Substitutions in a minibinder against TsaE

The binder covers a patch of helices and adjoining loops on TsaE, a tRNA threonylcarbamoyladenosine biosynthesis protein from Bacillota. On this surface, a tryptophan, a phenylalanine and a leucine lie among several acidic side chains.

Target sequence: MREYKTSSPEETERLGEQIASGLKGGEVLALFGGMGMGKTALTRGIARGLGIPEGVSSPTFALVHEYKGRVTLYHFDMYRVTSWDDLASTGFFDDLDSGAVLVVEWSENIENALPPEAVRIHLHRGETDGERVIAIEERTDENTGD

Starting binder, 70 residues: SLPMMQSFYRVAARLLRYLRRRLRKARGNPGARARVRATFDKLAAAFGEEYGDSYGRKFIAAIDRTVRAN

The two are predicted to dock like this:
């Protein structure tokens, strides 16, 4: 588990850009954490690092937004997903292994359906009101596709 | 029921397509293939909770057939 502390949304976005620098396409980034913990700010940073200039927002009712950068980014909001049929209707399973990067907000709701190679990212409030702790789980041996 | 049956087959079809993609990428690598199978066994258990044991068993059987064919 690697942890990062940020003190503002802008720092969280910069962390997202740093994460994106290592993305080659095909990764699943599963975001865990409550309302206001910085999931969308992290996603904006990831998108920026993939060359998507602006306009990234949480999909909400649309369930998924698609963005074209140096690789395709699918941004999912699973907040309202309550069934396997709901999940399938988002295109989640169709987009896995497509070569795109998938960023999945509210992954708590679909944890049983995440591929084992998904990178799990937990966002928590830090010690101060503006501080966030972003914890990135390390991959297990079972997840090393190479 | 007919709606539950339709939902099951829609979701299962997507999962099996994903399984086939994973098996093709793991071709010639028995360890990787075993990991793919273990992943889908876990998915089948979670899937069975949604649709019930009868559909869960159908999905497990479909996984078996898919692995043999790919």
């Amino acid at each position: 588990m690697r942890e990062y502390k940020t003190s503002s949304p802008e720092e969280t976005e910069r962390l997202g850009e740093q994460i994106a620098s290592g993305l080659k396409g095909g990764e699943v980034l599963a975001l865990f954490g409550g309302m206001g913990m910085g999931k969308t700010a992290l996603t904006r940073g990831i998108a920026r690092g993939l060359g998507i200039p602006e306009g990234v927002s949480s999909p909400t009712f649309a369930l998924v937004h698609e963005y074209k950068g140096r690789v395709t980014l699918y941004h999912f909001d699973m907040y309202r997903v309550t069934s396997w049929d709901d999940l399938a209707s988002t295109g989640f399973f169709d987009d896995l292994d497509s070569g795109a990067v998938l960023v999945v907000e509210w992954s708590e709701n679909i944890e049983n359906a995440l591929p084992p190679e998904a990178v799990r990212i937990h966002l928590h409030r830090g010690e101060t009101d503006g501080e966030r702790v972003i914890a990135i789980e390390e991959r297990t041996d079972e997840n090393t596709g190479d | 029921s007919l709606p539950m049956m339709q939902s099951f087959y829609r979701v299962a079809a997507r999962l099996l397509r994903y399984l086939r993609r994973r098996l093709r990428k793991a071709r010639g690598n028995p360890g990787a293939r075993a990991r793919v199978r273990a992943t889908f066994d876990k998915l089948a258990a979670a899937f069975g909770e949604e649709y019930g044991d009868s559909y869960g068993r159908k999905f497990i059987a479909a996984i078996d057939r898919t692995v043999r064919a790919n």

All structures and outcomes here are computed predictions, untested by experiment. The starting binder meets the target with helices 1 and 2. Each candidate is made from the running best and compared with it.

With Phe47Val in place, predicted binding stays about level. The smaller side chain on helix 2 rests against target Trp84, as the phenylalanine does, and binder Glu50 gains a hydrogen bond to the Trp84 backbone. An aromatic ring seems unnecessary here, but the starting design remains the running best.

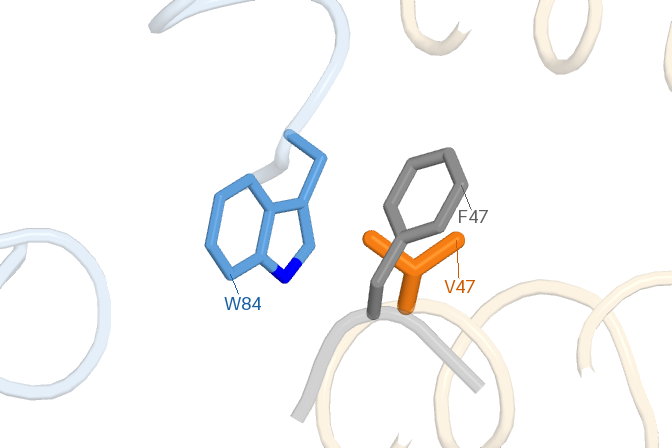
Phe47Val beside target Trp84, with the old side chain in gray, the new one in orange and the target in blue. Here and below, any dashes link polar atoms that lie close in one sampled model; the discussion ignores those that don't recur across predictions.

In this model, Tyr18Phe appears to leave the binder far worse at binding the target. The helix 1 tyrosine lies against target Leu96, whereas the candidate cannot be placed reliably. Only a hydroxyl is removed, and the tyrosine's contacts do not explain so large a loss.

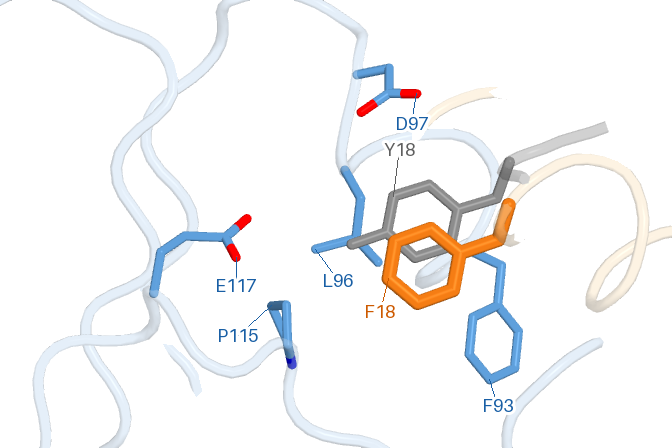
Tyr18Phe with target Phe93, Leu96, Asp97, Pro115 and Glu117.

The prediction for Arg14Ala is that it strengthens binding. The helix 1 arginine touches target Ala88 and forms a salt bridge with Asp94; alanine gives up both and meets target Phe93. A small, helix-favoring side chain may fit beside that ring better than a long, charged one. This candidate becomes the running best.

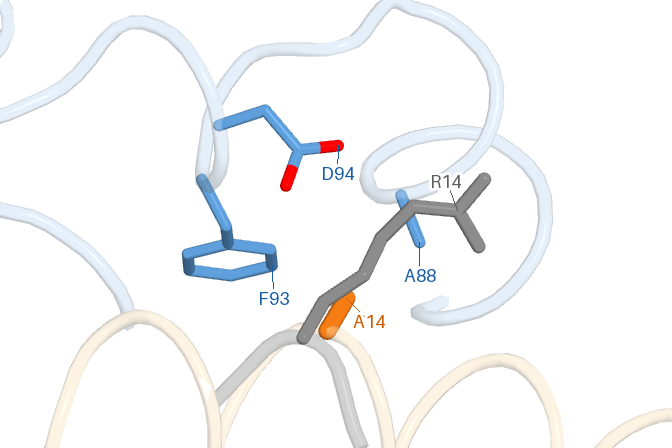
Arg14Ala with target Ala88, Phe93 and Asp94.

Phe47Val on the binder that now carries Ala14: predicted binding up against the running best. Unlike phenylalanine, valine here makes no lasting contact with target Trp84. Binder Ala46 trades target Asn112 for Trp84, and binder Leu43 loses target Ala113, so helix 2 may settle differently. Val47 is carried forward, and its earlier neutral result suggests that its value depends on position 14.

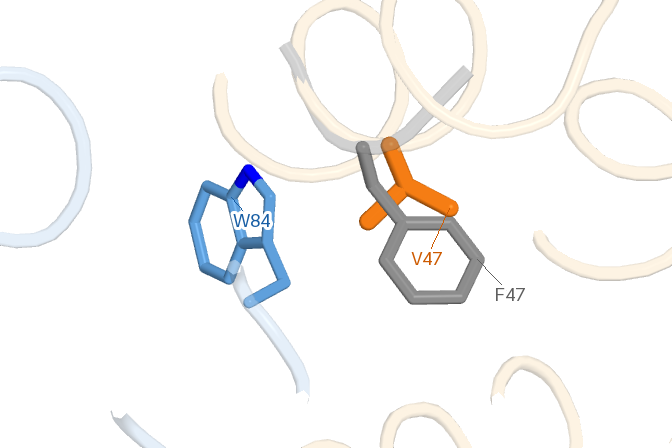
Phe47Val in the Ala14 binder, beside target Trp84.

With Asn29Asp in place, modelled binding holds roughly steady. Neither residue at this loop position stays in contact with the target, so the added negative charge has no obvious partner. Binder Ser7 picks up a contact with target Asp85, but the substitution is not kept.

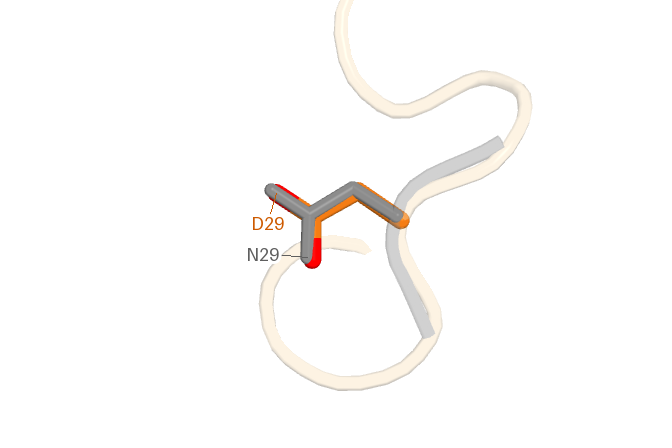
Asn29Asp, with no target residue near enough to draw.

Glu50Arg appears, in the model, to make the binder much worse at binding. The helix 2 glutamate sits against target Ser83 and Trp84 and hydrogen-bonds to the Trp84 backbone; with arginine, no dependable bound arrangement emerges. A carboxylate can accept a hydrogen bond from a backbone amide and arginine's side chain cannot, which may explain the loss.

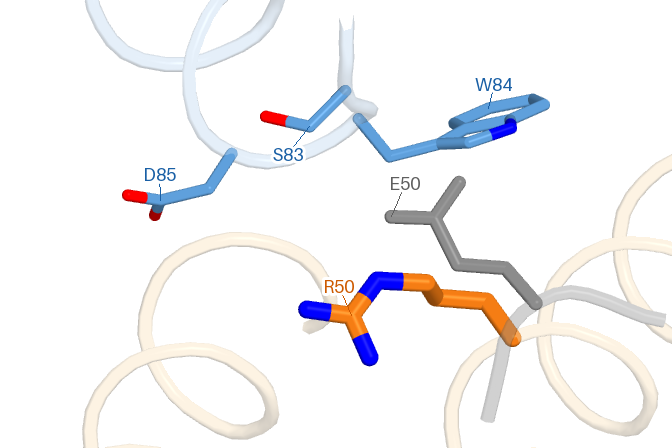
Glu50Arg with target Ser83, Trp84 and Asp85.

Tyr51Arg is expected to weaken binding greatly. This helix 2 tyrosine only grazes target Trp84 and Asp85, yet the candidate's position on the target becomes uncertain. Such light contact does not account for the result, though the ring may help support the binder's own helices.

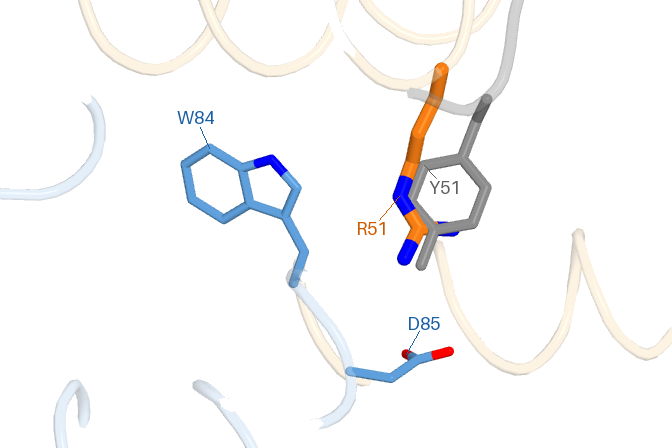
Tyr51Arg near target Trp84 and Asp85.

Ser7Lys on the binder: computed binding down against the running best. Serine, early in helix 1, hydrogen-bonds to target Asp85. Lysine leans on that aspartate without forming a salt bridge, and binder Leu15 loses touch with target Trp84. Opposite charge alone seems a poor replacement for a well-placed hydroxyl.

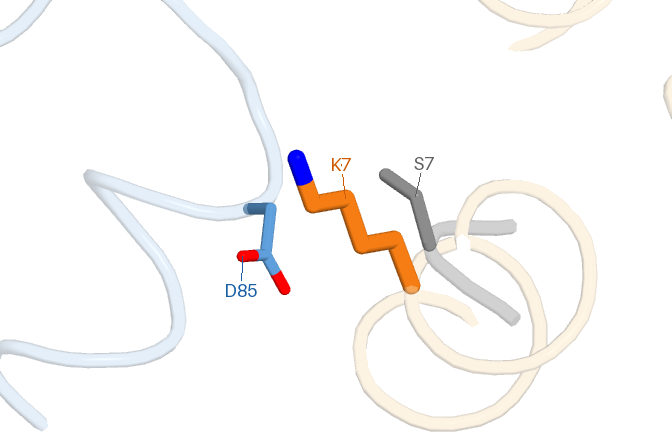
Ser7Lys beside target Asp85.

With Val11His in place, predicted binding falls sharply. The helix 1 valine nestles against target Trp84 and Asp85, while the histidine candidate finds no convincing placement. A larger, more polar ring probably fits badly in a space suited to a compact hydrophobic group.

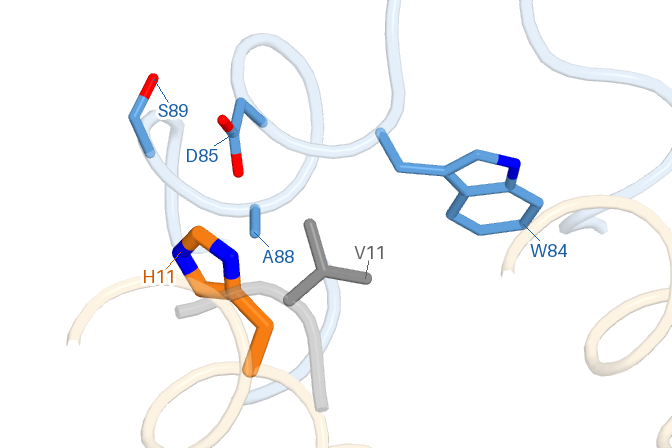
Val11His with target Trp84, Asp85, Ala88 and Ser89.

In this model, Arg21Val leaves the binder far less able to bind. The arginine reaches from helix 1 to hydrogen-bond with the backbone of target Phe93 and Leu96, and also lies against Asp94. With valine the complex is poorly defined, plausibly because this side chain has neither the reach nor the hydrogen-bond donors.

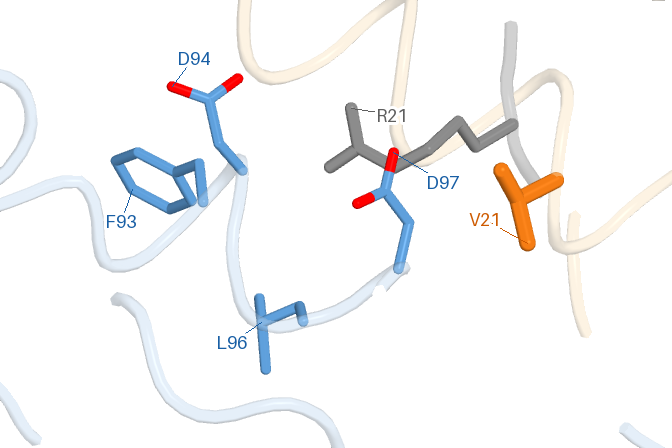
Arg21Val with target Phe93, Asp94, Leu96 and Asp97.

The expectation for Leu15Glu is much weaker binding. The helix 1 leucine contacts both Trp84 and Phe93 of the target, and the glutamate candidate has no trustworthy bound position. Burying a charge against two aromatic residues, on an already acidic surface, is likely to be costly.

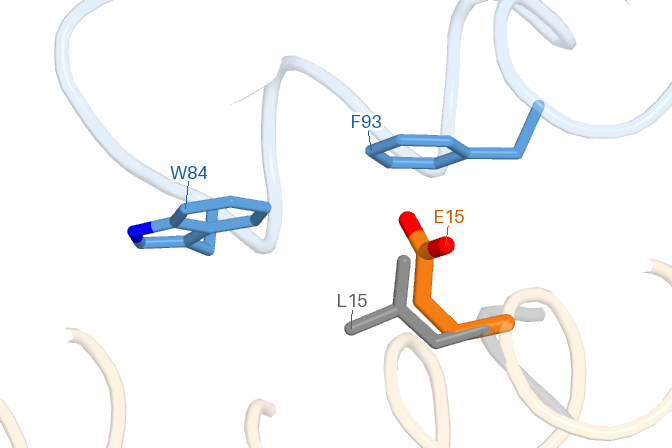
Leu15Glu laid onto the earlier design's pose, with target Trp84 and Phe93.

Phe59Leu on the binder: predicted binding far above the running best. Neither side chain on helix 3 keeps a contact with the target, but the interface shifts. Binder Ala14, Arg22 and Leu43 regain packing against target Phe93, Asp97 and Ala113 respectively, while binder Leu15 loses target Trp84. Repacking within the binder may adjust how the other two helices lie. This candidate becomes the running best.

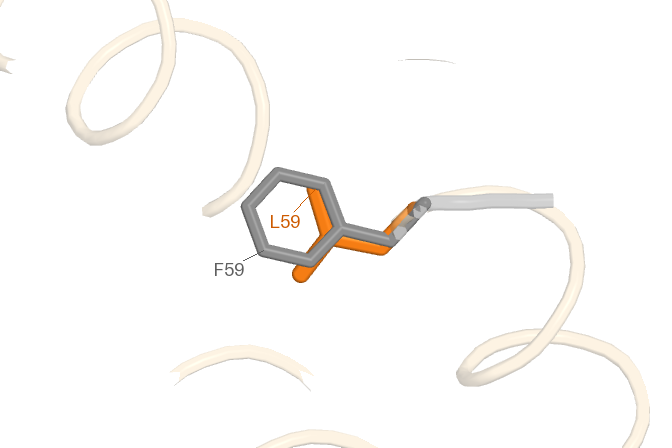
Phe59Leu, with no target residue near enough to draw.

With Ser7Leu in place, computed binding drops steeply. Leucine still touches target Asp85 but cannot make serine's hydrogen bond. Both replacements at this position lose that bond, and leucine may fare worse than lysine because it sets a wholly nonpolar group against the carboxylate.

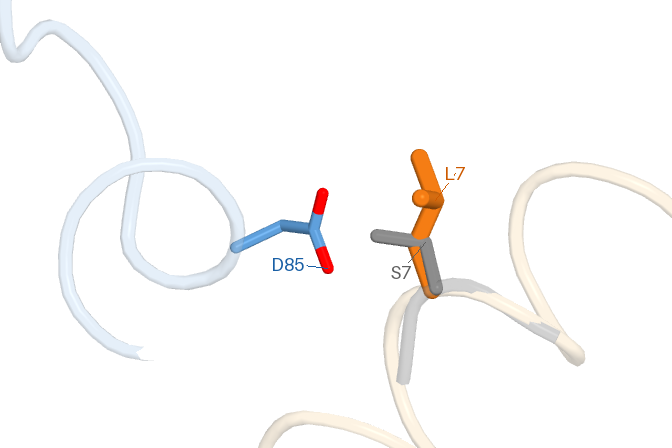
Ser7Leu beside target Asp85.

As modelled, Arg22Lys leaves the binder little better or worse at binding. The helix 1 arginine forms salt bridges with target Asp97 and Glu117, and lysine keeps only the one to Glu117. A positive charge that reaches the glutamate appears sufficient. The running best retains arginine.

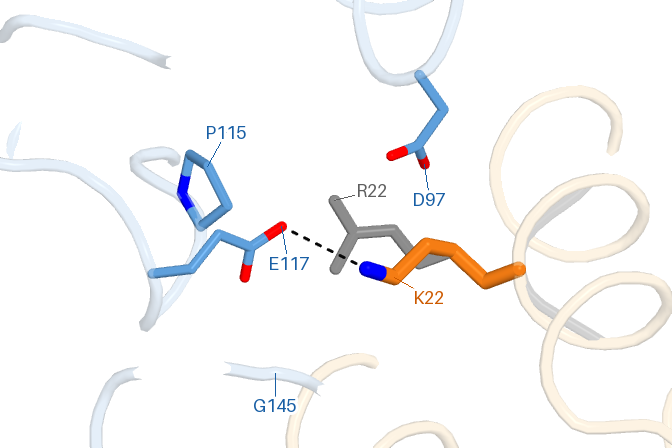
Arg22Lys with target Asp97, Pro115, Glu117 and Gly145.

Arg10Leu is predicted to weaken binding. The salt bridge from helix 1 to target Asp85 gives way to glancing contacts with Asp85, Ala88 and Ser89. Leucine apparently finds too little nonpolar surface there to make up for the lost charge pair.

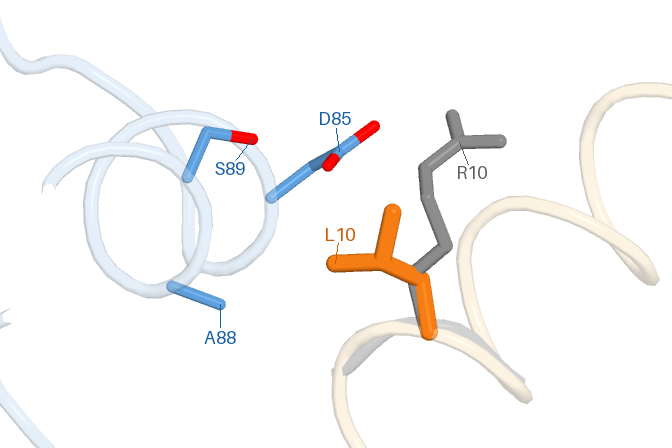
Arg10Leu with target Asp85, Ala88 and Ser89.

Lys25Ile on the binder: modelled binding about flat against the running best. Lysine, late in helix 1, forms a salt bridge with target Asp97, whereas isoleucine simply rests against it. The bridge may add little, as is common for charge pairs exposed to water. Lysine stays.

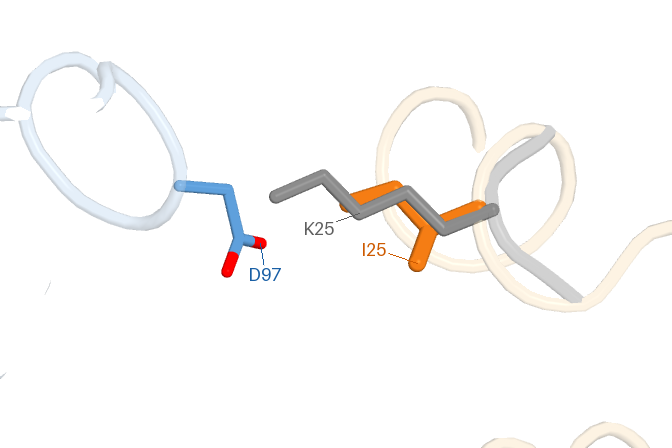
Lys25Ile beside target Asp97.

With Met4Ile in place, predicted binding is essentially level. Neither residue, near the start of helix 1, holds a contact with the target, which fits a neutral exchange of hydrophobic side chains. The substitution is not carried forward.

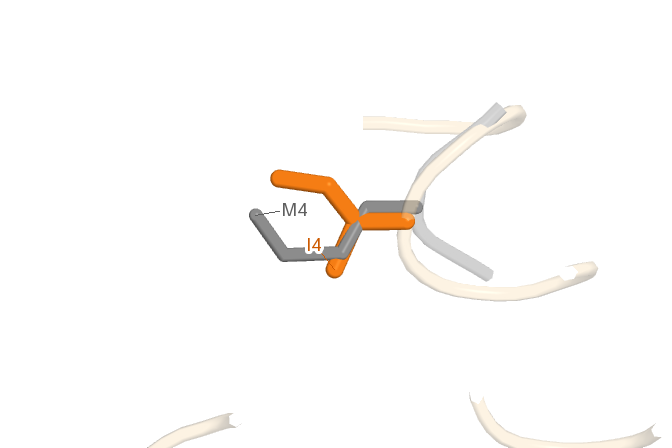
Met4Ile, with no target residue near enough to draw.

In this model, Tyr18Val appears to make the binder worse at binding. Tyrosine now spans target Phe93 and Leu96, but valine reaches only Phe93. Binder Leu15 recovers target Trp84, and binder Arg21 exchanges its contact with target Asp94 for a salt bridge to Asp97. Reduced coverage may contribute, although size cannot be the whole explanation, since phenylalanine causes a larger loss in the starting design.

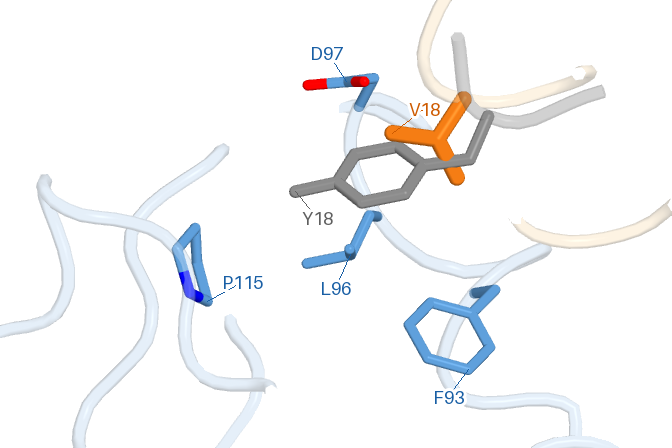
Tyr18Val with target Phe93, Leu96, Asp97 and Pro115.

Lys25Tyr is expected to leave binding much the same. In place of the salt bridge, tyrosine lies against target Asp97 and hydrogen-bonds to its backbone. Together with the isoleucine result, this suggests a tolerant position. The running best keeps lysine.

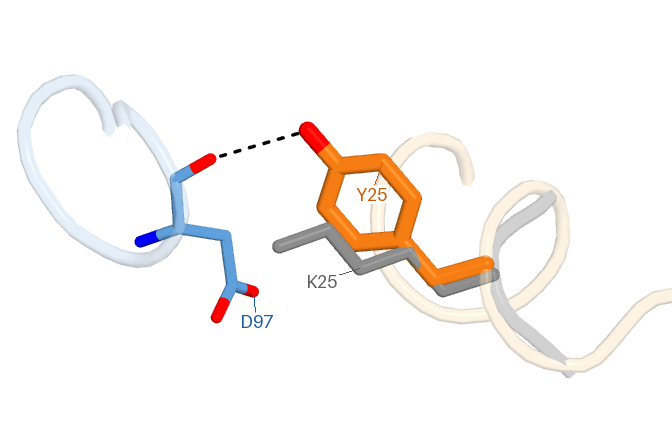
Lys25Tyr beside target Asp97.

The best design overall carries Arg14Ala, Phe47Val and Phe59Leu. It is predicted to bind far better than the starting design, and its interface is modelled with confidence.

Final binder: SLPMMQSFYRVAAALLRYLRRRLRKARGNPGARARVRATFDKLAAAVGEEYGDSYGRKLIAAIDRTVRAN

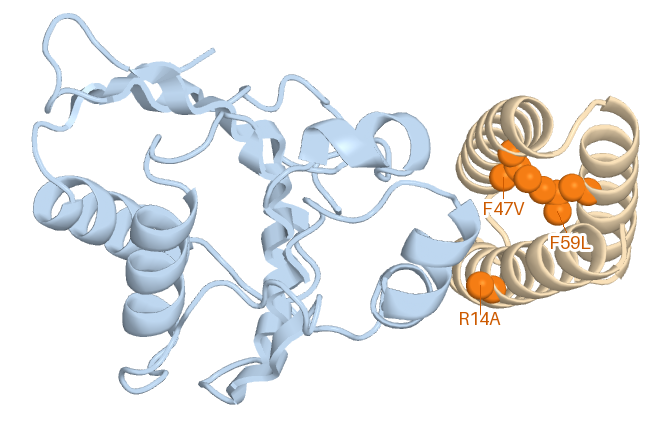
The whole final complex, with the target in pale blue, the binder in pale orange and binder Ala14, Val47 and Leu59 as orange spheres.

The predictions favor a binder that covers target Trp84, Phe93 and Leu96 with closely fitting, largely nonpolar side chains. On helix 1, that means compact Val11, small Ala14, Leu15 and a tyrosine at position 18. On helix 2, Leu43, Ala46 and Val47 gather around target Trp84 in the final design, with valine preferred to phenylalanine only once Ala14 is present. Binder Tyr51 and Leu59 are also favored, despite having little or no direct contact.

Around this center, the predictions favor specific polar partners on the binder: the Ser7 hydroxyl and Arg10 charge for target Asp85, long Arg21 for the backbone of target Phe93 and Leu96, and acidic Glu50 for the backbone of target Trp84. Binder position 22 accepts either arginine or lysine, and positions 4, 25 and 29 tolerate the substitutions tried. The changes to avoid, by these predictions, are a bulky polar group at 11, an acid at 15, phenylalanine or valine at 18, and aliphatic side chains at 7, 10 or 21. Although the target patch is acidic, adding positive charge at binder positions 7, 50 or 51 is also predicted to weaken binding.